# A nanobody against a Corynebacterium diphtheriae transcriptional regulator

The target is a helix-turn-helix transcriptional regulator from Corynebacterium diphtheriae.

Target sequence: MEKGETTLAKITKNAPTVARALELKPQQSFEELLRTTGLSQGQLKFALDKLQAVGLVVREGGWGVHGTTYHWSAQT

Starting nanobody, numbered sequentially along the chain: QVQLQQSGGGLVQAGGSLRLSCAASGRTSNILITGWFRQAPGKEREFVGGIIVVADYTTYADSVRGRFTISRDDAKATVYLQMNSLKPEDTAVYYCATRTGGSRIGNPRLYRIWGQGTQVTVSS

Backbone model:
């Protein structure tokens, strides 16, 4: 059917927003994602943690580490 | 180790349907992503669709979106590709592949474990 906005919302409320941002620019830092998603720091962290736990987001680096970027697994 | 056994496929008229199966055996707990790819003669393997298993998240190539559906049966460690409204351009050898995770679900170079392939032929 559709590629998964409904499925993403089951993971966490803000997962569709994070997915759209990463589909437009697939490699972003946390700060970049704050700008592109418009989420609060807490909202973004929670969504990224949930997405990472299910394998939809891959983090390159560590939480809070300078230069850390987030990648969308489902990018074809 | 993990092994993938494919089944299904065959010859079908345009507009018809087929369901492909990809059954995993061995140490299947490490499988996080299953991808479907296809290869027509003289062409490189191209992404058809995939599933990120824990997320129950599916994505598809634009050429098959709305016609193909991926589902799974966890008890059988099997992933299915339901192909509806088949067109002659869907004719190819179809492969399933698995990986433990990572980005770029559509990149065949990032998959280590592949099924043997199954021929799908769609006549006009």
């Amino acid at each position: 059917m559709e590629k998964g906005e409904t499925t993403l919302a089951k993971i966490t409320k803000n997962a569709p927003t994070v997915a759209r941002a990463l589909e437009l620019k697939p490699q972003q830092s946390f700060e970049e994602l704050l700008r592109t998603t418009g989420l609060s720091q807490g909202q973004l962290k929670f969504a990224l943690d949930k997405l990472q736990a299910v394998g939809l987001v891959v983090r390159e680096g560590g939480w809070g580490v300078h230069g850390t970027t987030y990648h969308w697994s489902a990018q074809t | 180790q993990v092994q993938l056994q494919q089944s299904g496929g065959g010859l079908v008229q345009a507009g018809g349907s087929l369901r492909l199966s990809c059954a995993a055996s061995g140490r299947t707990s490490n499988i996080l992503i299953t991808g479907w790819f296809r290869q027509a003669p003289g062409k490189e393997r191209e992404f058809v669709g995939g599933i990120i298993v824990v997320a129950d998240y599916t994505t598809y190539a634009d050429s098959v979106r709305g016609r193909f559906t991926i589902s799974r049966d966890d008890a059988k460690a099997t992933v299915y590709l339901q192909m509806n409204s088949l067109k002659p351009e869907d004719t190819a050898v179809y492969y399933c592949a698995t990986r433990t995770g990572g980005s770029r679900i559509g990149n065949p170079r990032l998959y280590r474990i592949w099924g043997q392939g199954t021929q799908v032929t769609v006549s006009s």

All structures and binding effects here are model predictions, and experiments might show something different.

## CDR2 and the target's Val54 to Leu56

The first design swaps the binder's isoleucine 52 to leucine, and the prediction is weaker binding. Ile52, in CDR2, rests against Gly55 and Leu56 in a target loop, whereas the leucine variant cannot be placed with confidence. The two side chains are isomers, so shape probably matters here. The starting design remains the parent sequence.

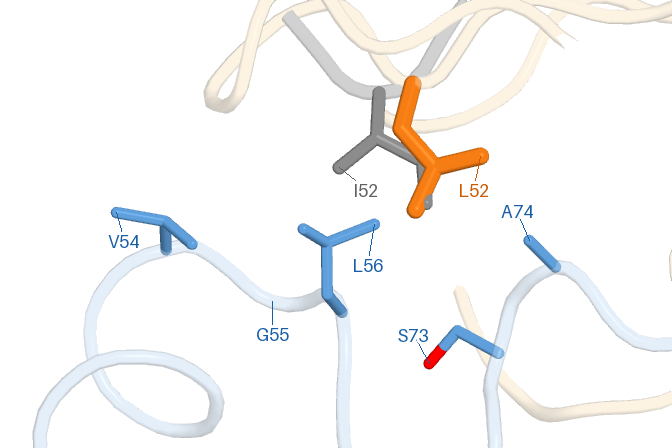
Isoleucine 52 to leucine near the target's Gly55, Leu56 and Ser73, with the old side chain gray, the new one orange and target residues blue. These views use one predicted model apiece and draw its polar contacts as dashes; some don't hold up in repeat predictions, and the text doesn't count them.

Consider next valine 54 to lysine, also in CDR2. It is predicted to help binding. Both side chains lie against the target's own Val54, in a helix, so the contacts do not explain the gain. Lys54 is carried into the parent sequence.

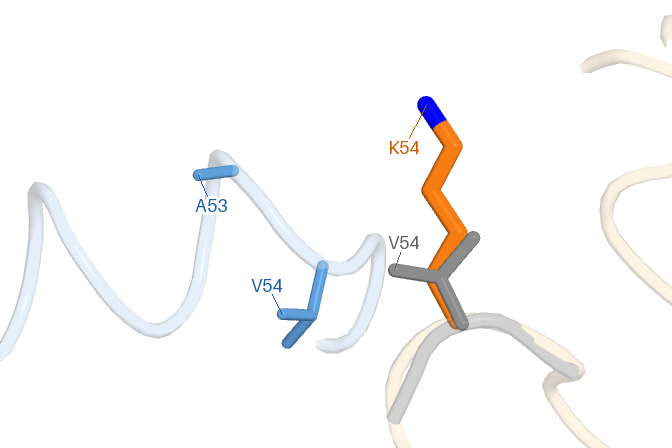
Valine 54 to lysine beside the target's Ala53 and Val54.

## Binder positions 102 and 54

With glycine 102 to asparagine in CDR3, the binder is expected to hold the target less well. Gly102 only grazes the target's Val58 and Ser73. Asparagine packs against Gly55 and Val58, but the binder's Arg104 loses its backbone hydrogen bond to Ser73. The added side chain may push the loop out of alignment, and Gly102 stays.

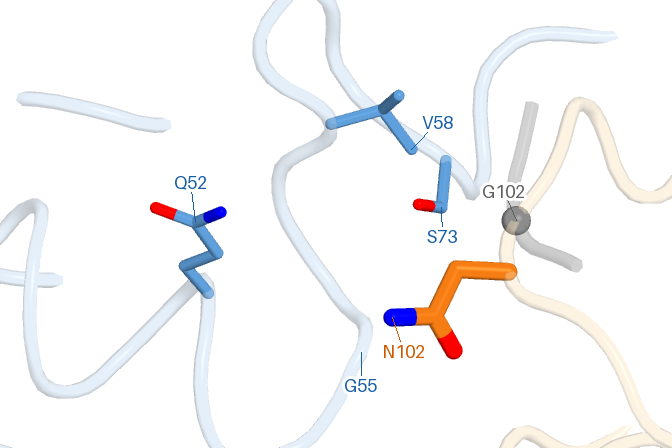
Glycine 102 to asparagine near the target's Gly55, Val58 and Ser73.

Combining lysine 54 to tyrosine with glycine 102 to glutamate sharply reduces predicted binding. The parent touches the target's Val54 through Lys54 and brushes Val58 and Ser73 through Gly102, but this design has no reliable placement. Either the ring or the acidic side chain could be responsible, and neither is kept.

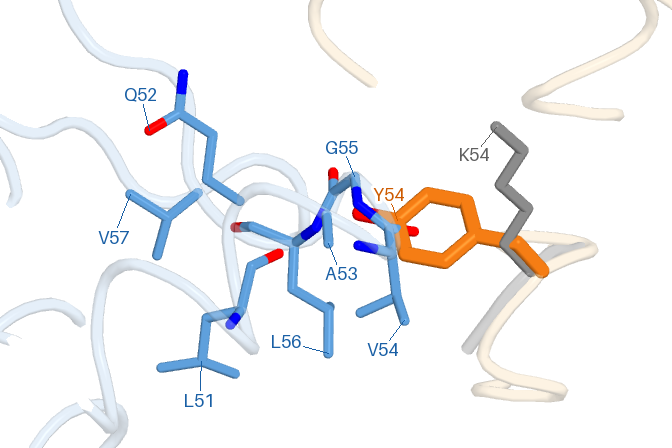
Lysine 54 to tyrosine, overlaid on the parent's pose near the target's Ala53, Val54 and Gly55.

## CDR2 at the target's Leu8 and Trp72

Compared with the parent sequence, the tyrosine 57 to glycine variant is predicted to be a much weaker binder. Tyr57 lies against the target's Gly4, Leu8, Leu56, Trp72 and Ala74, a largely nonpolar patch where helix, loop and strand meet. Glycine offers no side chain to cover it, and no dependable pose emerges.

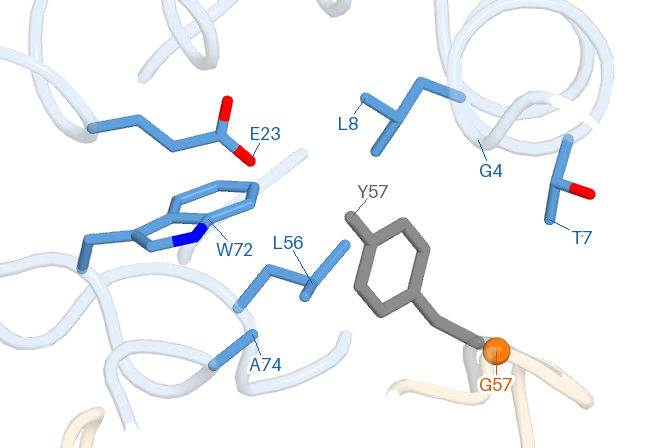
Tyrosine 57 to glycine, overlaid on the parent's pose near the target's Leu8, Leu56 and Trp72.

For tyrosine 57 to arginine, the computed verdict is much worse binding. Arginine is long enough to reach the same patch, yet the model cannot settle on a complex. A flexible, charged side chain is probably a poor substitute for a ring against the target's leucines and tryptophan.

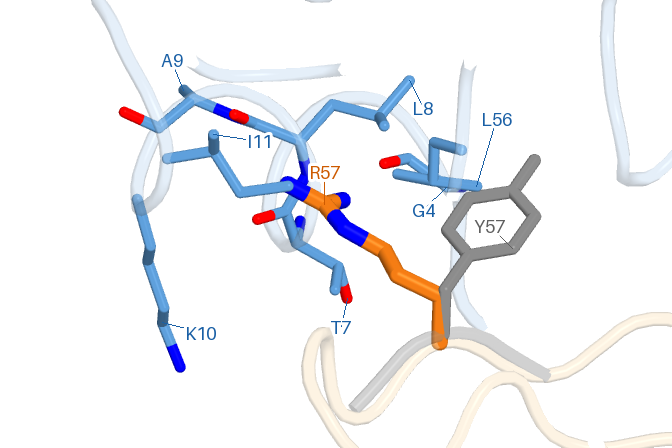
Tyrosine 57 to arginine, overlaid on the parent's pose near the target's Thr7, Leu8 and Leu56.

Now take lysine 54 to arginine together with tyrosine 57 to asparagine. The pair badly hurts predicted binding. The pose becomes uncertain, so neither the contact with the target's Val54 nor coverage of the nonpolar patch can be confirmed. Losing the ring could account for this, but the effect of Arg54 cannot be separated. The parent keeps Lys54 and Tyr57.

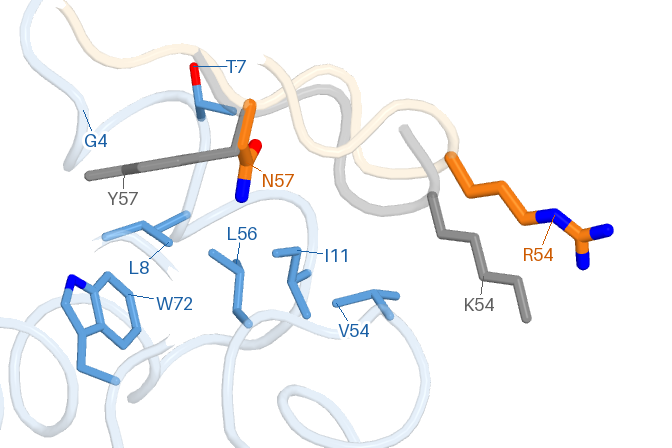
Tyrosine 57 to asparagine and lysine 54 to arginine, overlaid on the parent's pose near the target's Leu8, Val54 and Trp72.

## The CDR3 and CDR1 contacts

With glycine 102 to lysine in place, the binder is expected to bind more weakly. Lysine presses on the target's Val58, which glycine only skims, but backbone hydrogen bonds disappear between binder Arg104 and target Ser73, and between binder Ile105 and target Gln75. As with asparagine, a side chain here seems to disturb the neighboring backbone, so glycine stays.

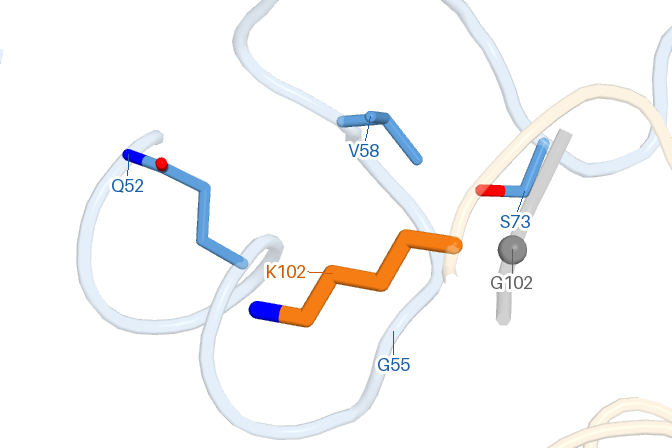
Glycine 102 to lysine near the target's Gly55, Val58 and Ser73.

Swapping leucine 32 to isoleucine in CDR1 leaves predicted binding about where it was. Leucine sits against the target's Gly55, while isoleucine only just reaches it. This small contact apparently tolerates some loosening, and the parent retains Leu32.

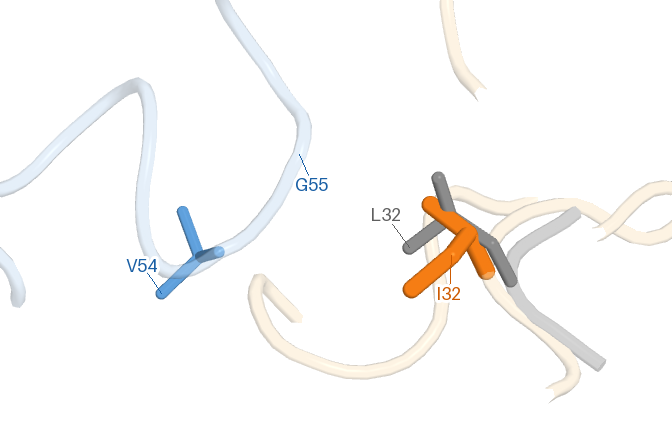
Leucine 32 to isoleucine beside the target's Val54 and Gly55.

Relative to the parent sequence, the arginine 104 to isoleucine variant is modelled as the weaker binder. Both residues lean on the target's Gln75, but only arginine makes the backbone hydrogen bond to Ser73. Because that bond involves no side-chain atoms, isoleucine may act indirectly, by crowding the main chain with its branch. The swap is dropped.

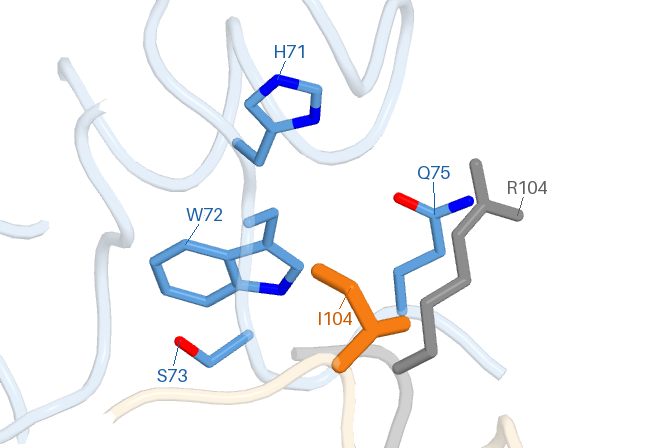
Arginine 104 to isoleucine near the target's Trp72, Ser73 and Gln75.

## Contacts around the target's Leu56 and Ala74

For tyrosine 57 to leucine, the prediction is far poorer binding. Leucine is nonpolar, like much of the patch beneath Tyr57, yet this design too lacks a trustworthy pose. Hydrophobicity alone seems insufficient, and the breadth of the ring is probably needed. Tyr57 remains.

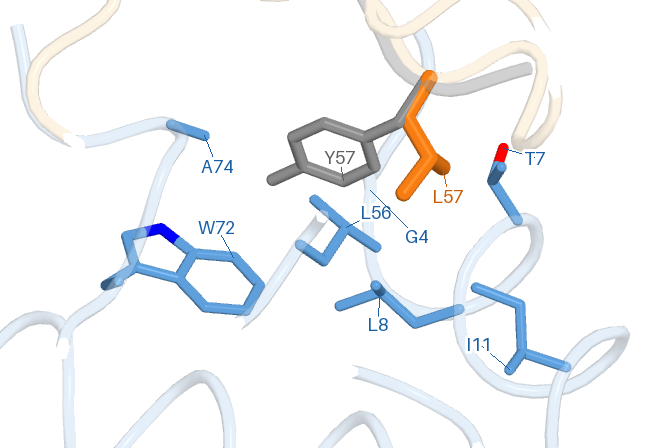
Tyrosine 57 to leucine, overlaid on the parent's pose near the target's Leu8, Leu56 and Trp72.

Consider isoleucine 52 to histidine paired with arginine 104 to methionine. Together they improve predicted binding. In the parent, Ile52 touches the target's Gly55, Leu56, Ser73 and Ala74. Histidine keeps all but Gly55 and adds a hydrogen bond to Ser73, which neither isoleucine nor leucine can make with its side chain. Methionine, unbranched like arginine, preserves the backbone bond to Ser73 and the contact with Gln75. Neither swap is tested alone, so the gain belongs to the pair, and both enter the parent sequence.

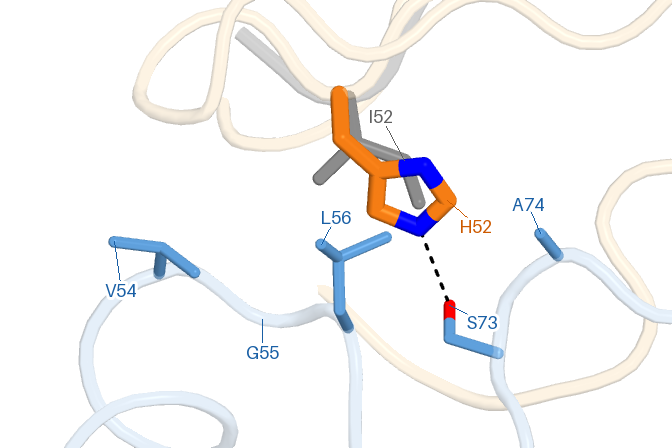
Isoleucine 52 to histidine near the target's Leu56, Ser73 and Ala74.

## CDR3 along the target's C-terminus

With isoleucine 105 to leucine, the binder is expected to bind far less well. Ile105 makes backbone hydrogen bonds to the target's Ser73 and Gln75 and packs against Ala74, whereas leucine has no stable contact. The binder shifts: its Met104 loses hold of Ser73 and Gln75, and its Tyr57 picks up Thr7. Isoleucine's branching may favor the extended backbone that this pairing needs, and it is retained.

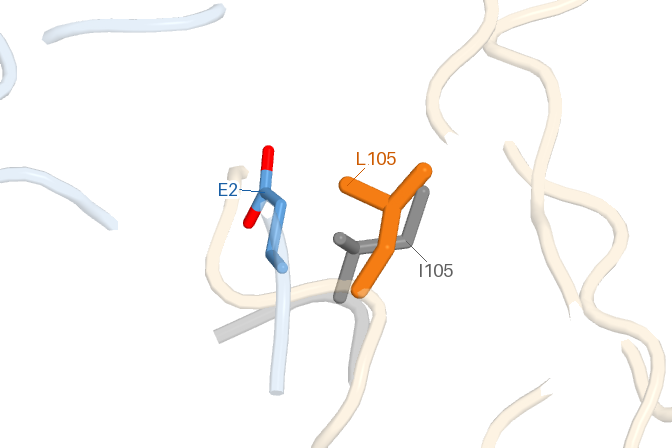
Isoleucine 105 to leucine, with the parent binder overlaid on the new pose and the target's Glu2 drawn.

Swapping glycine 106 to phenylalanine greatly reduces predicted binding. Gly106 lightly touches the target's Gln75 and Thr76, and with phenylalanine the binder's placement is unresolved. The ring may lack room, or the loop may need glycine's flexibility. Gly106 stays.

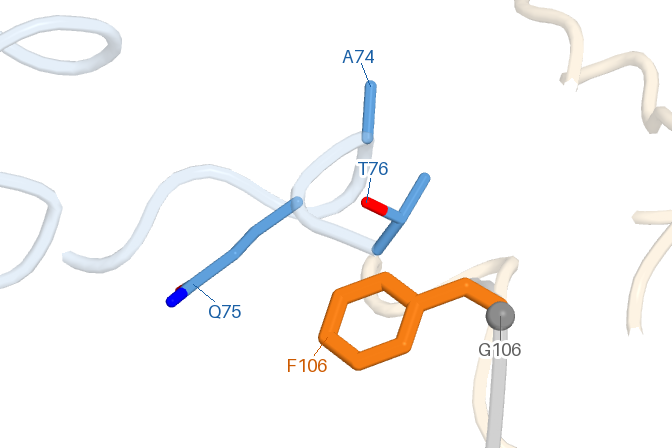
Glycine 106 to phenylalanine, overlaid on the parent's pose near the target's Ala74, Gln75 and Thr76.

## CDR2 and CDR3 around the target's Trp72

Against the parent sequence, the design combining tyrosine 57 to leucine with threonine 59 to leucine is predicted to bind much more weakly. In this parent, Tyr57 covers its patch and also hydrogen-bonds to the target's Glu23, while Thr59 grazes Ala74 and Thr76. The variant has no convincing pose. Leu57 was already damaging alone, so little can be concluded about Leu59, and neither is kept.

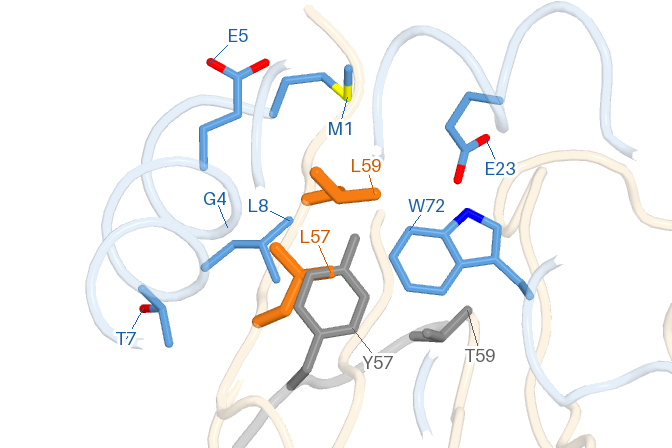
Tyrosine 57 to leucine and threonine 59 to leucine, with the target's Gly4, Leu8, Glu23 and Trp72 drawn.

For serine 103 to glycine in CDR3, the computed verdict is better binding. Serine only brushes the target's Val58, His71, Trp72 and Ser73, while glycine makes a backbone hydrogen bond to Ser73. The binder's Leu32 gains packing against the target's Val54 and Gly55, and His52 gains a bond to the Gly55 backbone. In exchange, Tyr57 loses its bond to Glu23, and Gly102 and Met104 lose theirs to Ser73. The extra flexibility may let the loops settle into a better overall fit. Gly103 is kept.

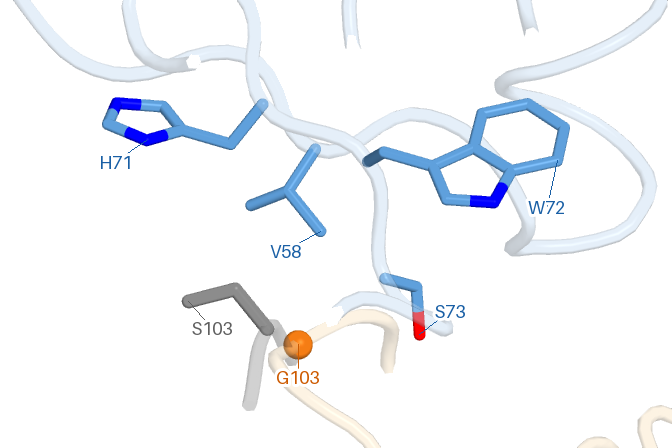
Serine 103 to glycine near the target's Val58, His71, Trp72 and Ser73.

## The whole interface

The best design carries His52, Lys54, Gly103 and Met104. Its modelled interface is confident, and it is predicted to bind far better than the starting nanobody.

Final sequence: QVQLQQSGGGLVQAGGSLRLSCAASGRTSNILITGWFRQAPGKEREFVGGIHVKADYTTYADSVRGRFTISRDDAKATVYLQMNSLKPEDTAVYYCATRTGGGMIGNPRLYRIWGQGTQVTVSS

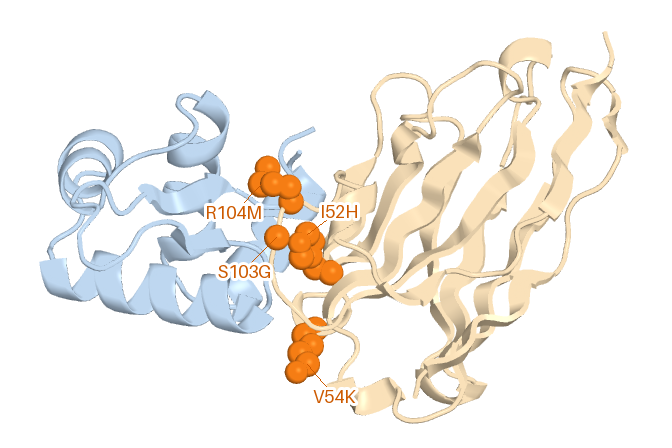
The final complex, with the target pale blue, the binder pale orange and side chains that differ from the start as orange spheres.

The predictions favor a binder that covers the target's nonpolar patch and pairs with its backbone at Ser73. For the patch around Leu8, Leu56 and Trp72, they favor tyrosine at binder position 57, where glycine, arginine and leucine all fare far worse. Other aromatic residues are untested.

For backbone pairing, they favor isoleucine at binder position 105 and glycine at 102, 103 and 106. The exact hydrogen bonds can rearrange, but the target's Ser73 remains central. Histidine at 52, which both packs and hydrogen-bonds, is favored in combination with unbranched methionine at 104. Lysine is preferred to valine at 54, while position 32 accepts leucine or isoleucine.

The predictions argue against removing the ring at 57, adding bulk at 102 or 106, and placing isoleucine at 104. They also caution against treating leucine as interchangeable with isoleucine at 52 or 105.